Variants of a minibinder against bacterial 3-hydroxybutyryl-CoA dehydrogenase

The starting design was a 79-residue minibinder modelled against a bacterial 3-hydroxybutyryl-CoA dehydrogenase, with its first strand lying alongside a target strand and its second helix resting against a helical surface. All structures and binding outcomes described here were computed rather than measured.

Target sequence: MPLVEVVRGEQTSDETFETAHRLVKEFNKTAISVEDAPLFAVNRILVPMINEAVFVLGEGIASAEDIDEGMKLGASHPIGPLALADLIGLDTTLLVIETLYTETNDSKYRPAPLLKKYVRAGRLKRKTGEGFYSYK

Starting design: DNSFFRSYIVFFDTEKAAIDFLKRKGFTPEAKDDEIYAVNKDGVRLLAKKIEGAWLLIVSPKEGGYKDPGEIMRARAAL

Modelled complex:
Amino acid sequence: MPLVEVVRGEQTSDETFETAHRLVKEFNKTAISVEDAPLFAVNRILVPMINEAVFVLGEGIASAEDIDEGMKLGASHPIGPLALADLIGLDTTLLVIETLYTETNDSKYRPAPLLKKYVRAGRLKRKTGEGFYSYK
Amino acid sequence: DNSFFRSYIVFFDTEKAAIDFLKRKGFTPEAKDDEIYAVNKDGVRLLAKKIEGAWLLIVSPKEGGYKDPGEIMRARAAL
């Protein structure tokens, strides 16, 4: 079932917010209520989790395949974080984590060095034939 | 419509609030009548529409919407 994050900004009235929730229900979707904050809720958790998987890979703790299989089996994820990064695009992933780092000024959001290395090397995404994986 | 099934919905009271949000997220908005079309440098397209006195942001406005999870995740990552 598709999820909709219904985002409430500082200039969003109660009436507008209630209208949004009604429309989501009319579309047969599940709404969650979220404040207007960087990356809202889902991506605010998901993108830093991907970045951490890149740290794990870059530190030599496990292979990309084992990291992804571990998350699929160990945490019931439908796709592993490194394969997901390849679908999003490594350049997009880097931009997003850099934005979060800049906006929070918190080192826990610093981009993983291996992510930066892959982007500089042009290993960007599944559609270009390689990211963390090869797709040929 | 498939775009509603796979999109964030961000709501604004005014056109200005919607435009300001889109610019802050790195989009180039173009407003016409009750619609705002926006694209960023990565080709992510957004549409805001005025419905029932509110401005609704739809992440995937092209016909049929984004069809695969990677494209959906890429579009969501732009916000």

On the binder's first strand, Tyr8 hydrogen-bonded to target Glu5 and Asn43 and lay against Phe40. Binder Ile9 touched target Val4 and paired its backbone with Val7, which binder Val10 also contacted. Binder Phe11 met target Thr12, Thr16, Ala20 and Leu23, and binder Asp13 hydrogen-bonded to target Ser13 and Thr16. Near the binder's C-terminus, Met73, Arg74, Ala77 and Leu79 met target Ile88, Thr92, Val96 and Phe40, respectively. Salt bridges joined binder Arg24 to target Asp36 and binder Glu52 to target Arg22. Each mutation was made in the binder and compared with the running best, initially the starting design.

For Phe4Gln, predicted binding was essentially unchanged relative to the running best. The loop phenylalanine had no consistent contact with the target, and glutamine only grazed target Leu87. Exchanging an aromatic ring for a polar amide probably mattered little because neither was much engaged. The mutation was not kept.

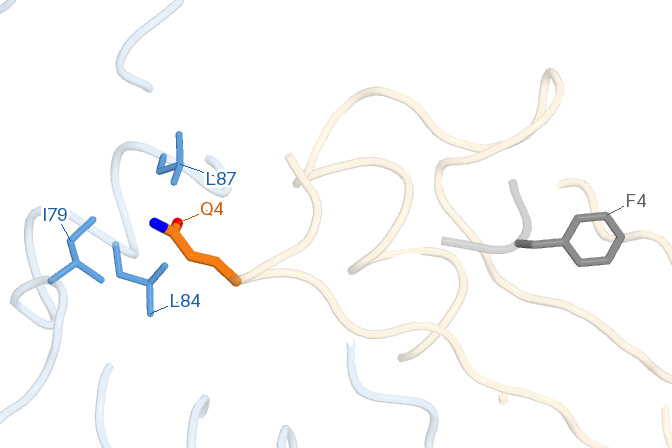
Phe4Gln near target Ile79, Leu84 and Leu87, with the old binder overlaid on the new pose, the old side chain gray, the new one orange and target residues blue. Here and below, any dashes link polar atoms that lie close in one sampled model; the discussion ignores those that don't recur across predictions.

The Ser7Val variant seemed, in the predictions, to bind about as strongly as the running best. On the first strand, serine had only brushed target Leu3 and Val4, whereas valine lay against Val4 and formed backbone hydrogen bonds with Leu3 and Glu5. Valine suits a strand, but binder Phe11 lost its contact with target Leu23, which may have offset any gain. The starting design was retained.

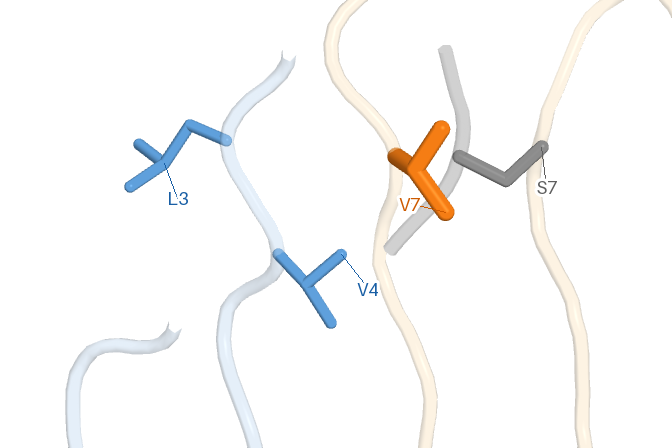
Ser7Val beside target Leu3 and Val4.

The Lys25Leu variant showed poorer predicted binding and was dropped. Lys25, in the binder's first helix, had no persistent target contact, and the leucine variant could not be placed reliably on the target. The contacts therefore did not explain the loss.

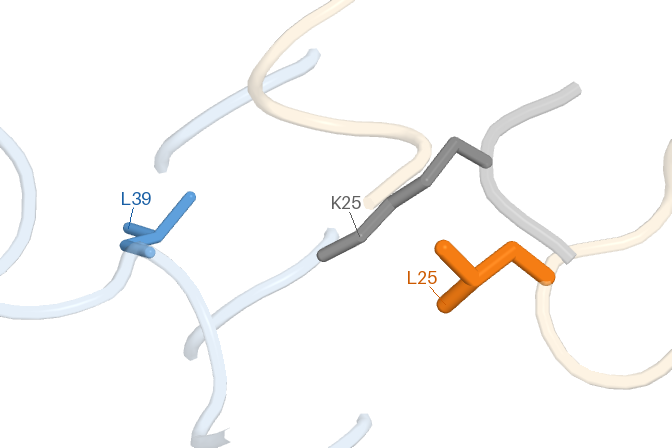
Lys25Leu with target Leu39.

In models of the complex, the Ile9Met variant bound about as favorably as the running best. Methionine preserved this strand position's contact with target Val4 and backbone pairing with Val7, and added a contact with Phe27 and backbone pairing with Glu5. Target Leu23 gained a contact with binder Glu52 and lost one with binder Phe11. The longer, flexible hydrophobic side chain apparently fitted without net benefit, and it was not kept.

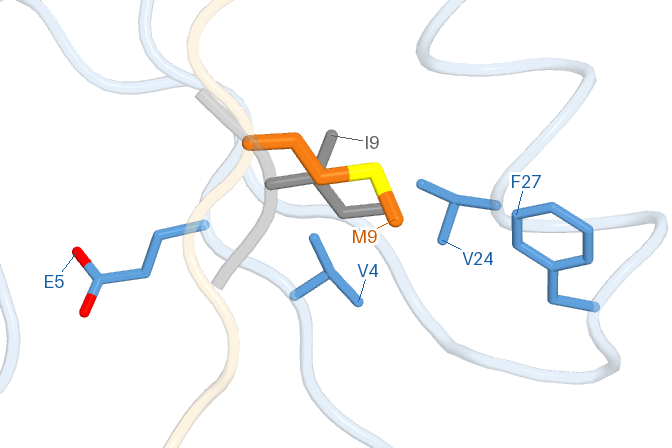
Ile9Met among target Val4, Glu5, Val24 and Phe27.

With Phe5Asn, predicted binding held. The loop phenylalanine had only a glancing contact with target Phe27, and asparagine an equally faint one with target Met1. Binder Ile51 replaced binder Phe11 against target Leu23. Position 5 appeared too peripheral for its polarity to matter much, and the running best stayed as it was.

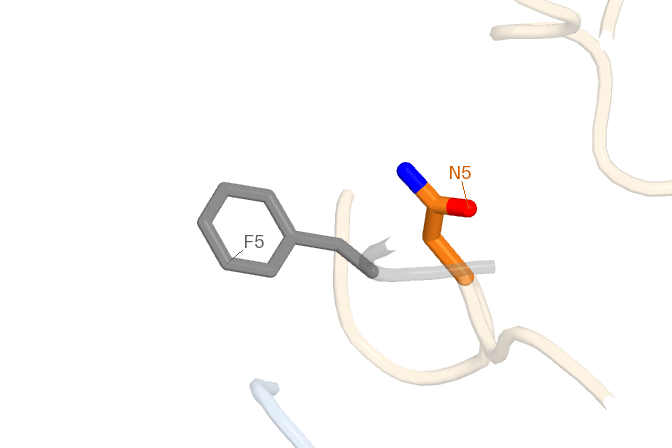
Phe5Asn, with the old binder overlaid on the new pose and no target residue near enough to draw.

The computed outcome of Met73Leu was no appreciable change in binding. In the binder's second helix, methionine had rested on target Ile88, while leucine touched Asn43, Thr92 and Val96 as well. The wider contact brought no advantage, suggesting that either aliphatic side chain could serve this largely nonpolar patch. Methionine was retained.

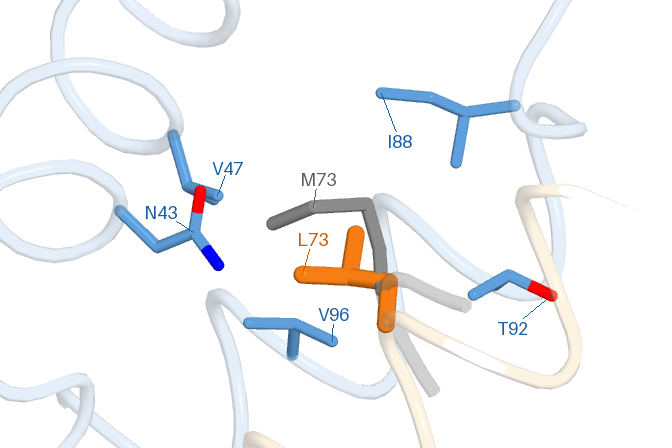
Met73Leu with target Asn43, Val47, Ile88, Thr92 and Val96, the old binder overlaid on the new pose.

For Phe11Val, predicted binding improved greatly relative to the running best. Phenylalanine had reached from the first strand to target Thr16, Ala20 and Leu23. Valine gave up Leu23 but nestled among Thr12, Thr16, Phe17 and Ala20, kept the backbone hydrogen bond to Thr12, and paired with the backbone of target Val7 and Gly9. Elsewhere, binder Phe12 met target Gly9, binder Ile51 covered target Leu23, and binder Arg24 formed a salt bridge with target Glu10. A plausible reading is that the bulky ring had held the strands apart, whereas a small, beta-branched side chain fitted against the target helix and let them close. This variant became the running best.

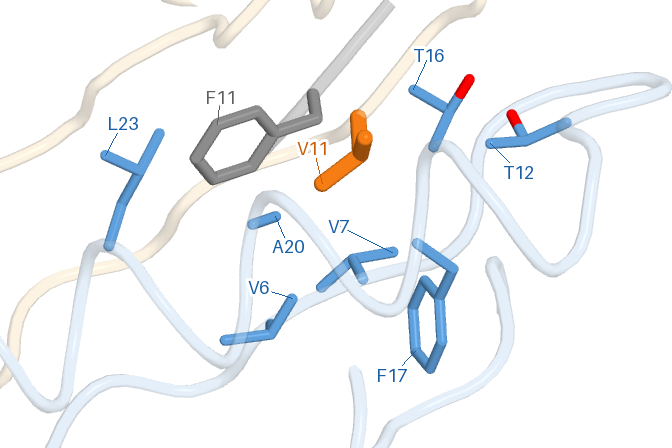
Phe11Val among target Val6, Val7, Thr12, Thr16, Phe17, Ala20 and Leu23.

The Asp42Lys variant appeared in the models to bind about as strongly as the running best, which now carried Val11. Neither side chain at this loop position made lasting contact with the target, which probably explains why reversing the charge had so little effect. The mutation was not carried forward.

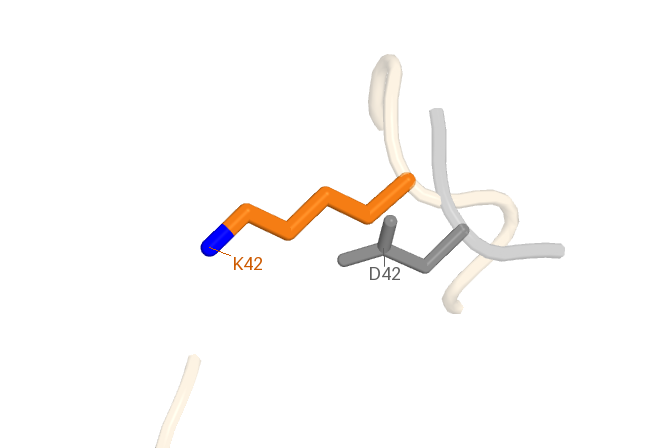
Asp42Lys, with no target residue near enough to draw.

The Arg74Leu variant showed essentially unchanged predicted binding. Arginine, in the second helix, had hydrogen-bonded to target Thr92 and leaned on Thr92 and Leu95. Leucine, lacking a polar group, kept only the Leu95 contact, while a salt bridge appeared between binder Asp68 and target Lys127. The hydrogen bond was perhaps of little value, or its loss was compensated. Arginine was retained.

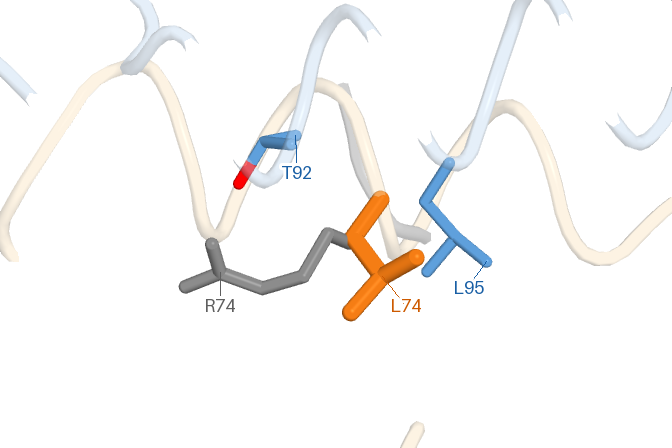
Arg74Leu beside target Thr92 and Leu95.

In the modelled complex, the Pro69His variant bound about as favorably as the running best. Both residues at this second-helix position lay against target Leu87, although with histidine present, binder Met73 no longer reached target Val47. Either ring seemed able to cover the target leucine, and proline stayed.

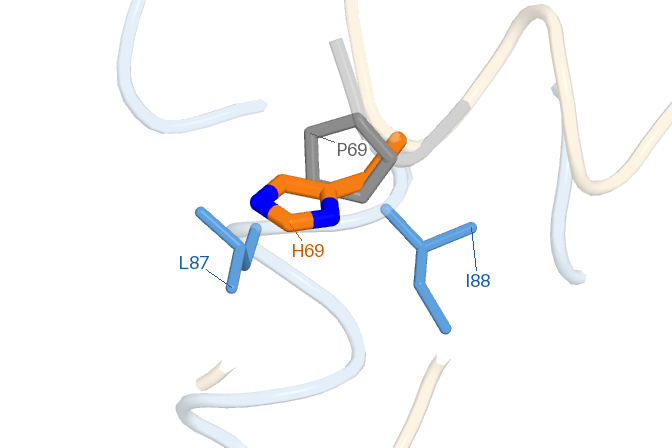
Pro69His beside target Leu87 and Ile88.

With Arg74Ser, computed binding held. The short serine only skimmed target Thr92, giving up arginine's hydrogen bond to that residue and its contact with target Leu95. Together with the leucine variant, this suggested that position 74 needed neither a positive charge nor a long side chain, despite lying in the interface. The running best was unchanged.

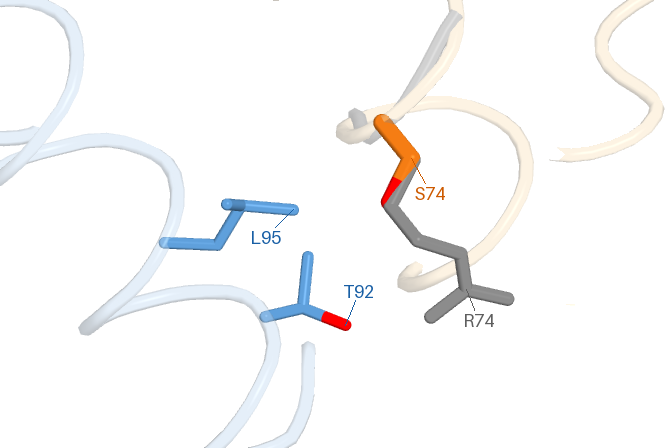
Arg74Ser beside target Thr92 and Leu95.

The predicted outcome of Val10Arg was a loss in binding. Arginine kept valine's contact with target Val7 and extended from the first strand to form a salt bridge with target Asp36. Binder Tyr8 also gained a contact with target Val7, and binder Arg76 a salt bridge with target Glu5. These additions did not explain the result, though a long, charged side chain may have supported the paired strand less well than compact valine. The mutation was dropped.

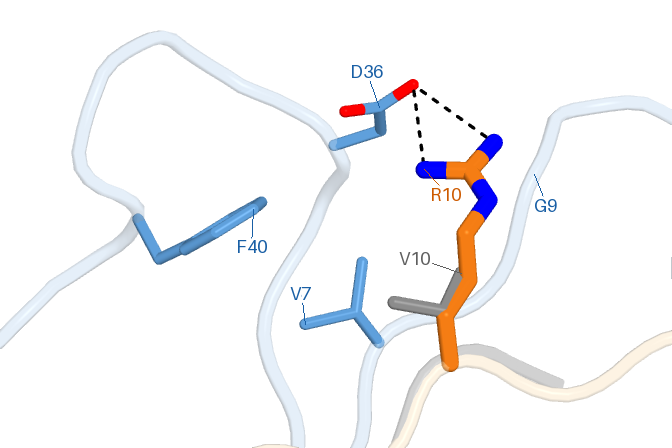
Val10Arg with target Val7, Gly9, Asp36 and Phe40.

For Arg76Pro, predicted binding remained level with the running best. Arginine, late in the second helix, had scarcely reached target Asn43, whereas proline sat against target Phe40. Binder Ile9 gained a contact with target Val6, but binder Phe4, Arg6 and Met73 lost theirs with target Ile79, Leu3 and Val96, respectively. Gains and losses may have cancelled, and the mutation was not kept.

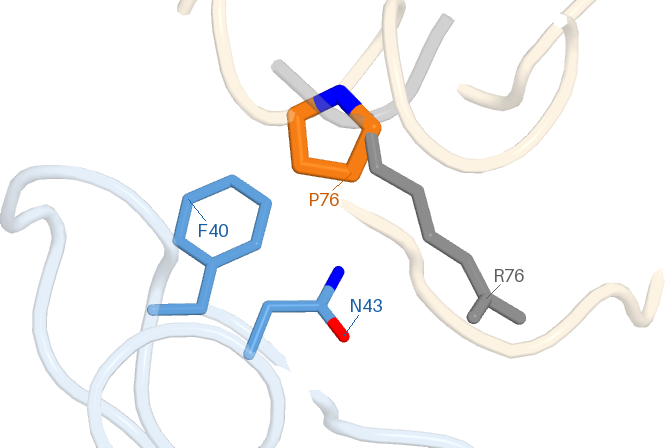
Arg76Pro near target Phe40 and Asn43.

The Phe21His variant seemed, from the predictions, to bind more strongly than the running best. In the binder's first helix, phenylalanine had pressed against target Asp36, while histidine made only slight contact with it. A smaller, polar ring may be a better neighbor for a carboxylate than a hydrophobic one that shields it from water, although no new contact accounted for the gain. The design carrying Val11 and His21 became the running best.

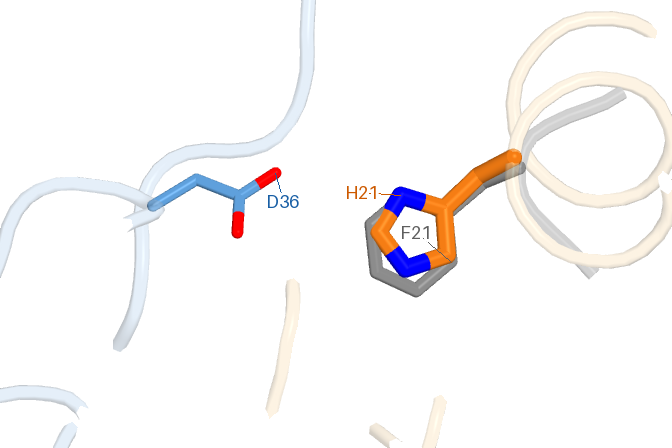
Phe21His beside target Asp36.

The Val11His variant showed poorer predicted binding. Histidine preserved the strand's backbone pairing with target Val7 and Gly9 and the contacts with Thr12, Thr16, Phe17 and Ala20, and also reached Arg8, but the backbone hydrogen bond to Thr12 was lost. Like phenylalanine, it may have been too bulky for this site, and its polarity probably suited target Phe17 and Ala20 poorly. Valine was retained.

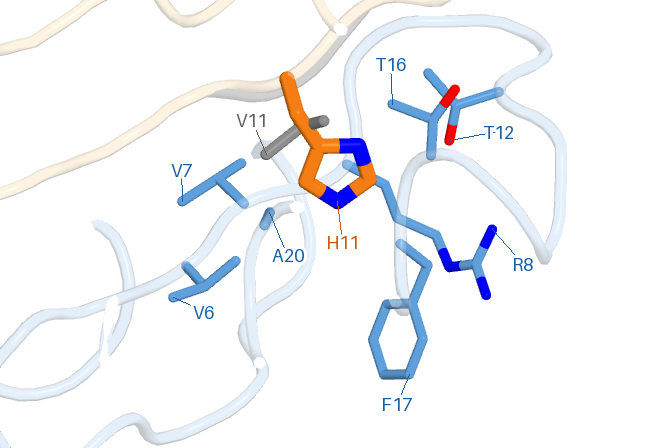
Val11His among target Val6, Val7, Arg8, Thr12, Thr16, Phe17 and Ala20.

In models of the complex, the Val10Ile variant bound less favorably than the running best and was dropped. Isoleucine kept the contact with target Val7 and added one with target Phe40. Since it shares valine's hydrophobic, beta-branched character, and arginine had also fared worse, limited room at this strand position seemed the likeliest common cause, though the contacts did not establish it.

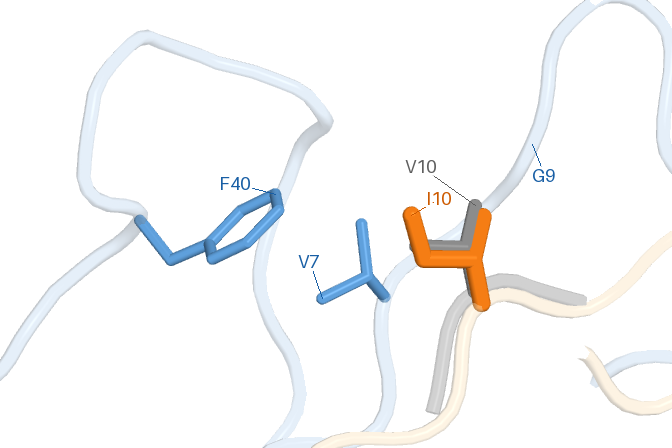
Val10Ile with target Val7, Gly9 and Phe40.

The computed outcome of Asp13Leu was a large loss in binding. Aspartate, in the loop after the first strand, had touched target Thr12 and hydrogen-bonded to the backbone of Ser13 and the side chains of Ser13 and Thr16. The leucine variant had no reliable placement on the target. A leucine side chain cannot accept hydrogen bonds, so the mutation probably removed a polar anchor at the start of the target helix. It was not kept.

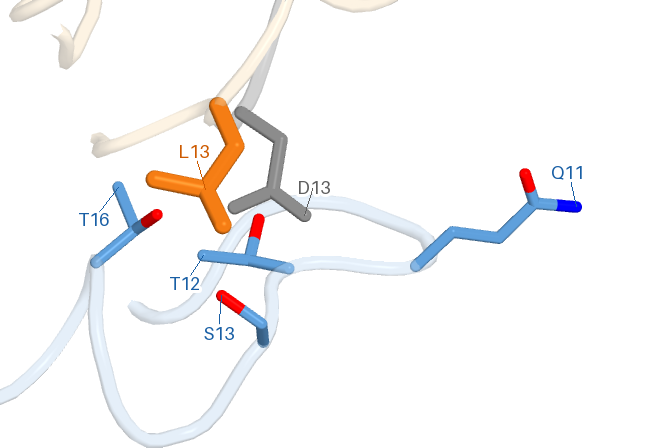
Asp13Leu near target Gln11, Thr12, Ser13 and Thr16, with the variant overlaid on the earlier design's pose.

The best design overall carried Phe11Val and Phe21His. It was predicted to bind far better than the starting design, and its interface was modelled with confidence.

Final design: DNSFFRSYIVVFDTEKAAIDHLKRKGFTPEAKDDEIYAVNKDGVRLLAKKIEGAWLLIVSPKEGGYKDPGEIMRARAAL

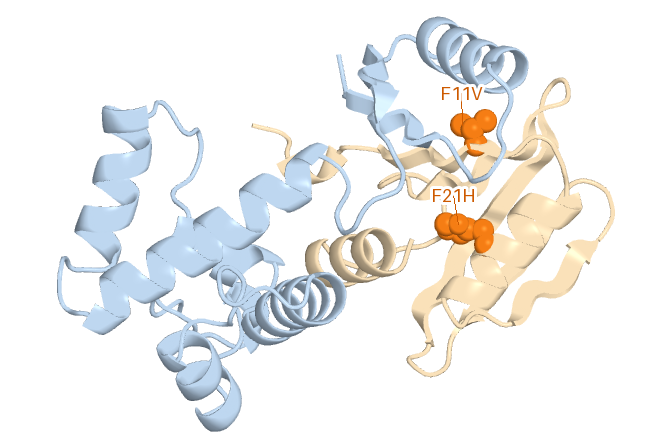
The final complex, with the target pale blue, the binder pale orange and the side chains changed by Phe11Val and Phe21His as orange spheres.

Overall, the predictions favored a binder whose first strand paired, through positions 7, 9 and 11, with the target backbone from Leu3 to Gly9. Compact valine was preferred to phenylalanine or histidine at binder position 11, and to arginine or isoleucine at position 10. Position 13 appeared to need a hydrogen-bond acceptor such as aspartate facing target Ser13 and Thr16, and histidine was favored over phenylalanine at position 21, near target Asp36. Binder Tyr8 and the salt bridges from binder Arg24 and Glu52 also featured in the interface, but these residues were not varied. The second helix covered target Leu87, Ile88, Thr92, Leu95 and Val96, and tolerated every mutation tried there without benefiting. The predictions argued against enlarging binder positions 10 and 11, placing leucine at 13 or 25, and assuming that extra contacts alone would strengthen binding.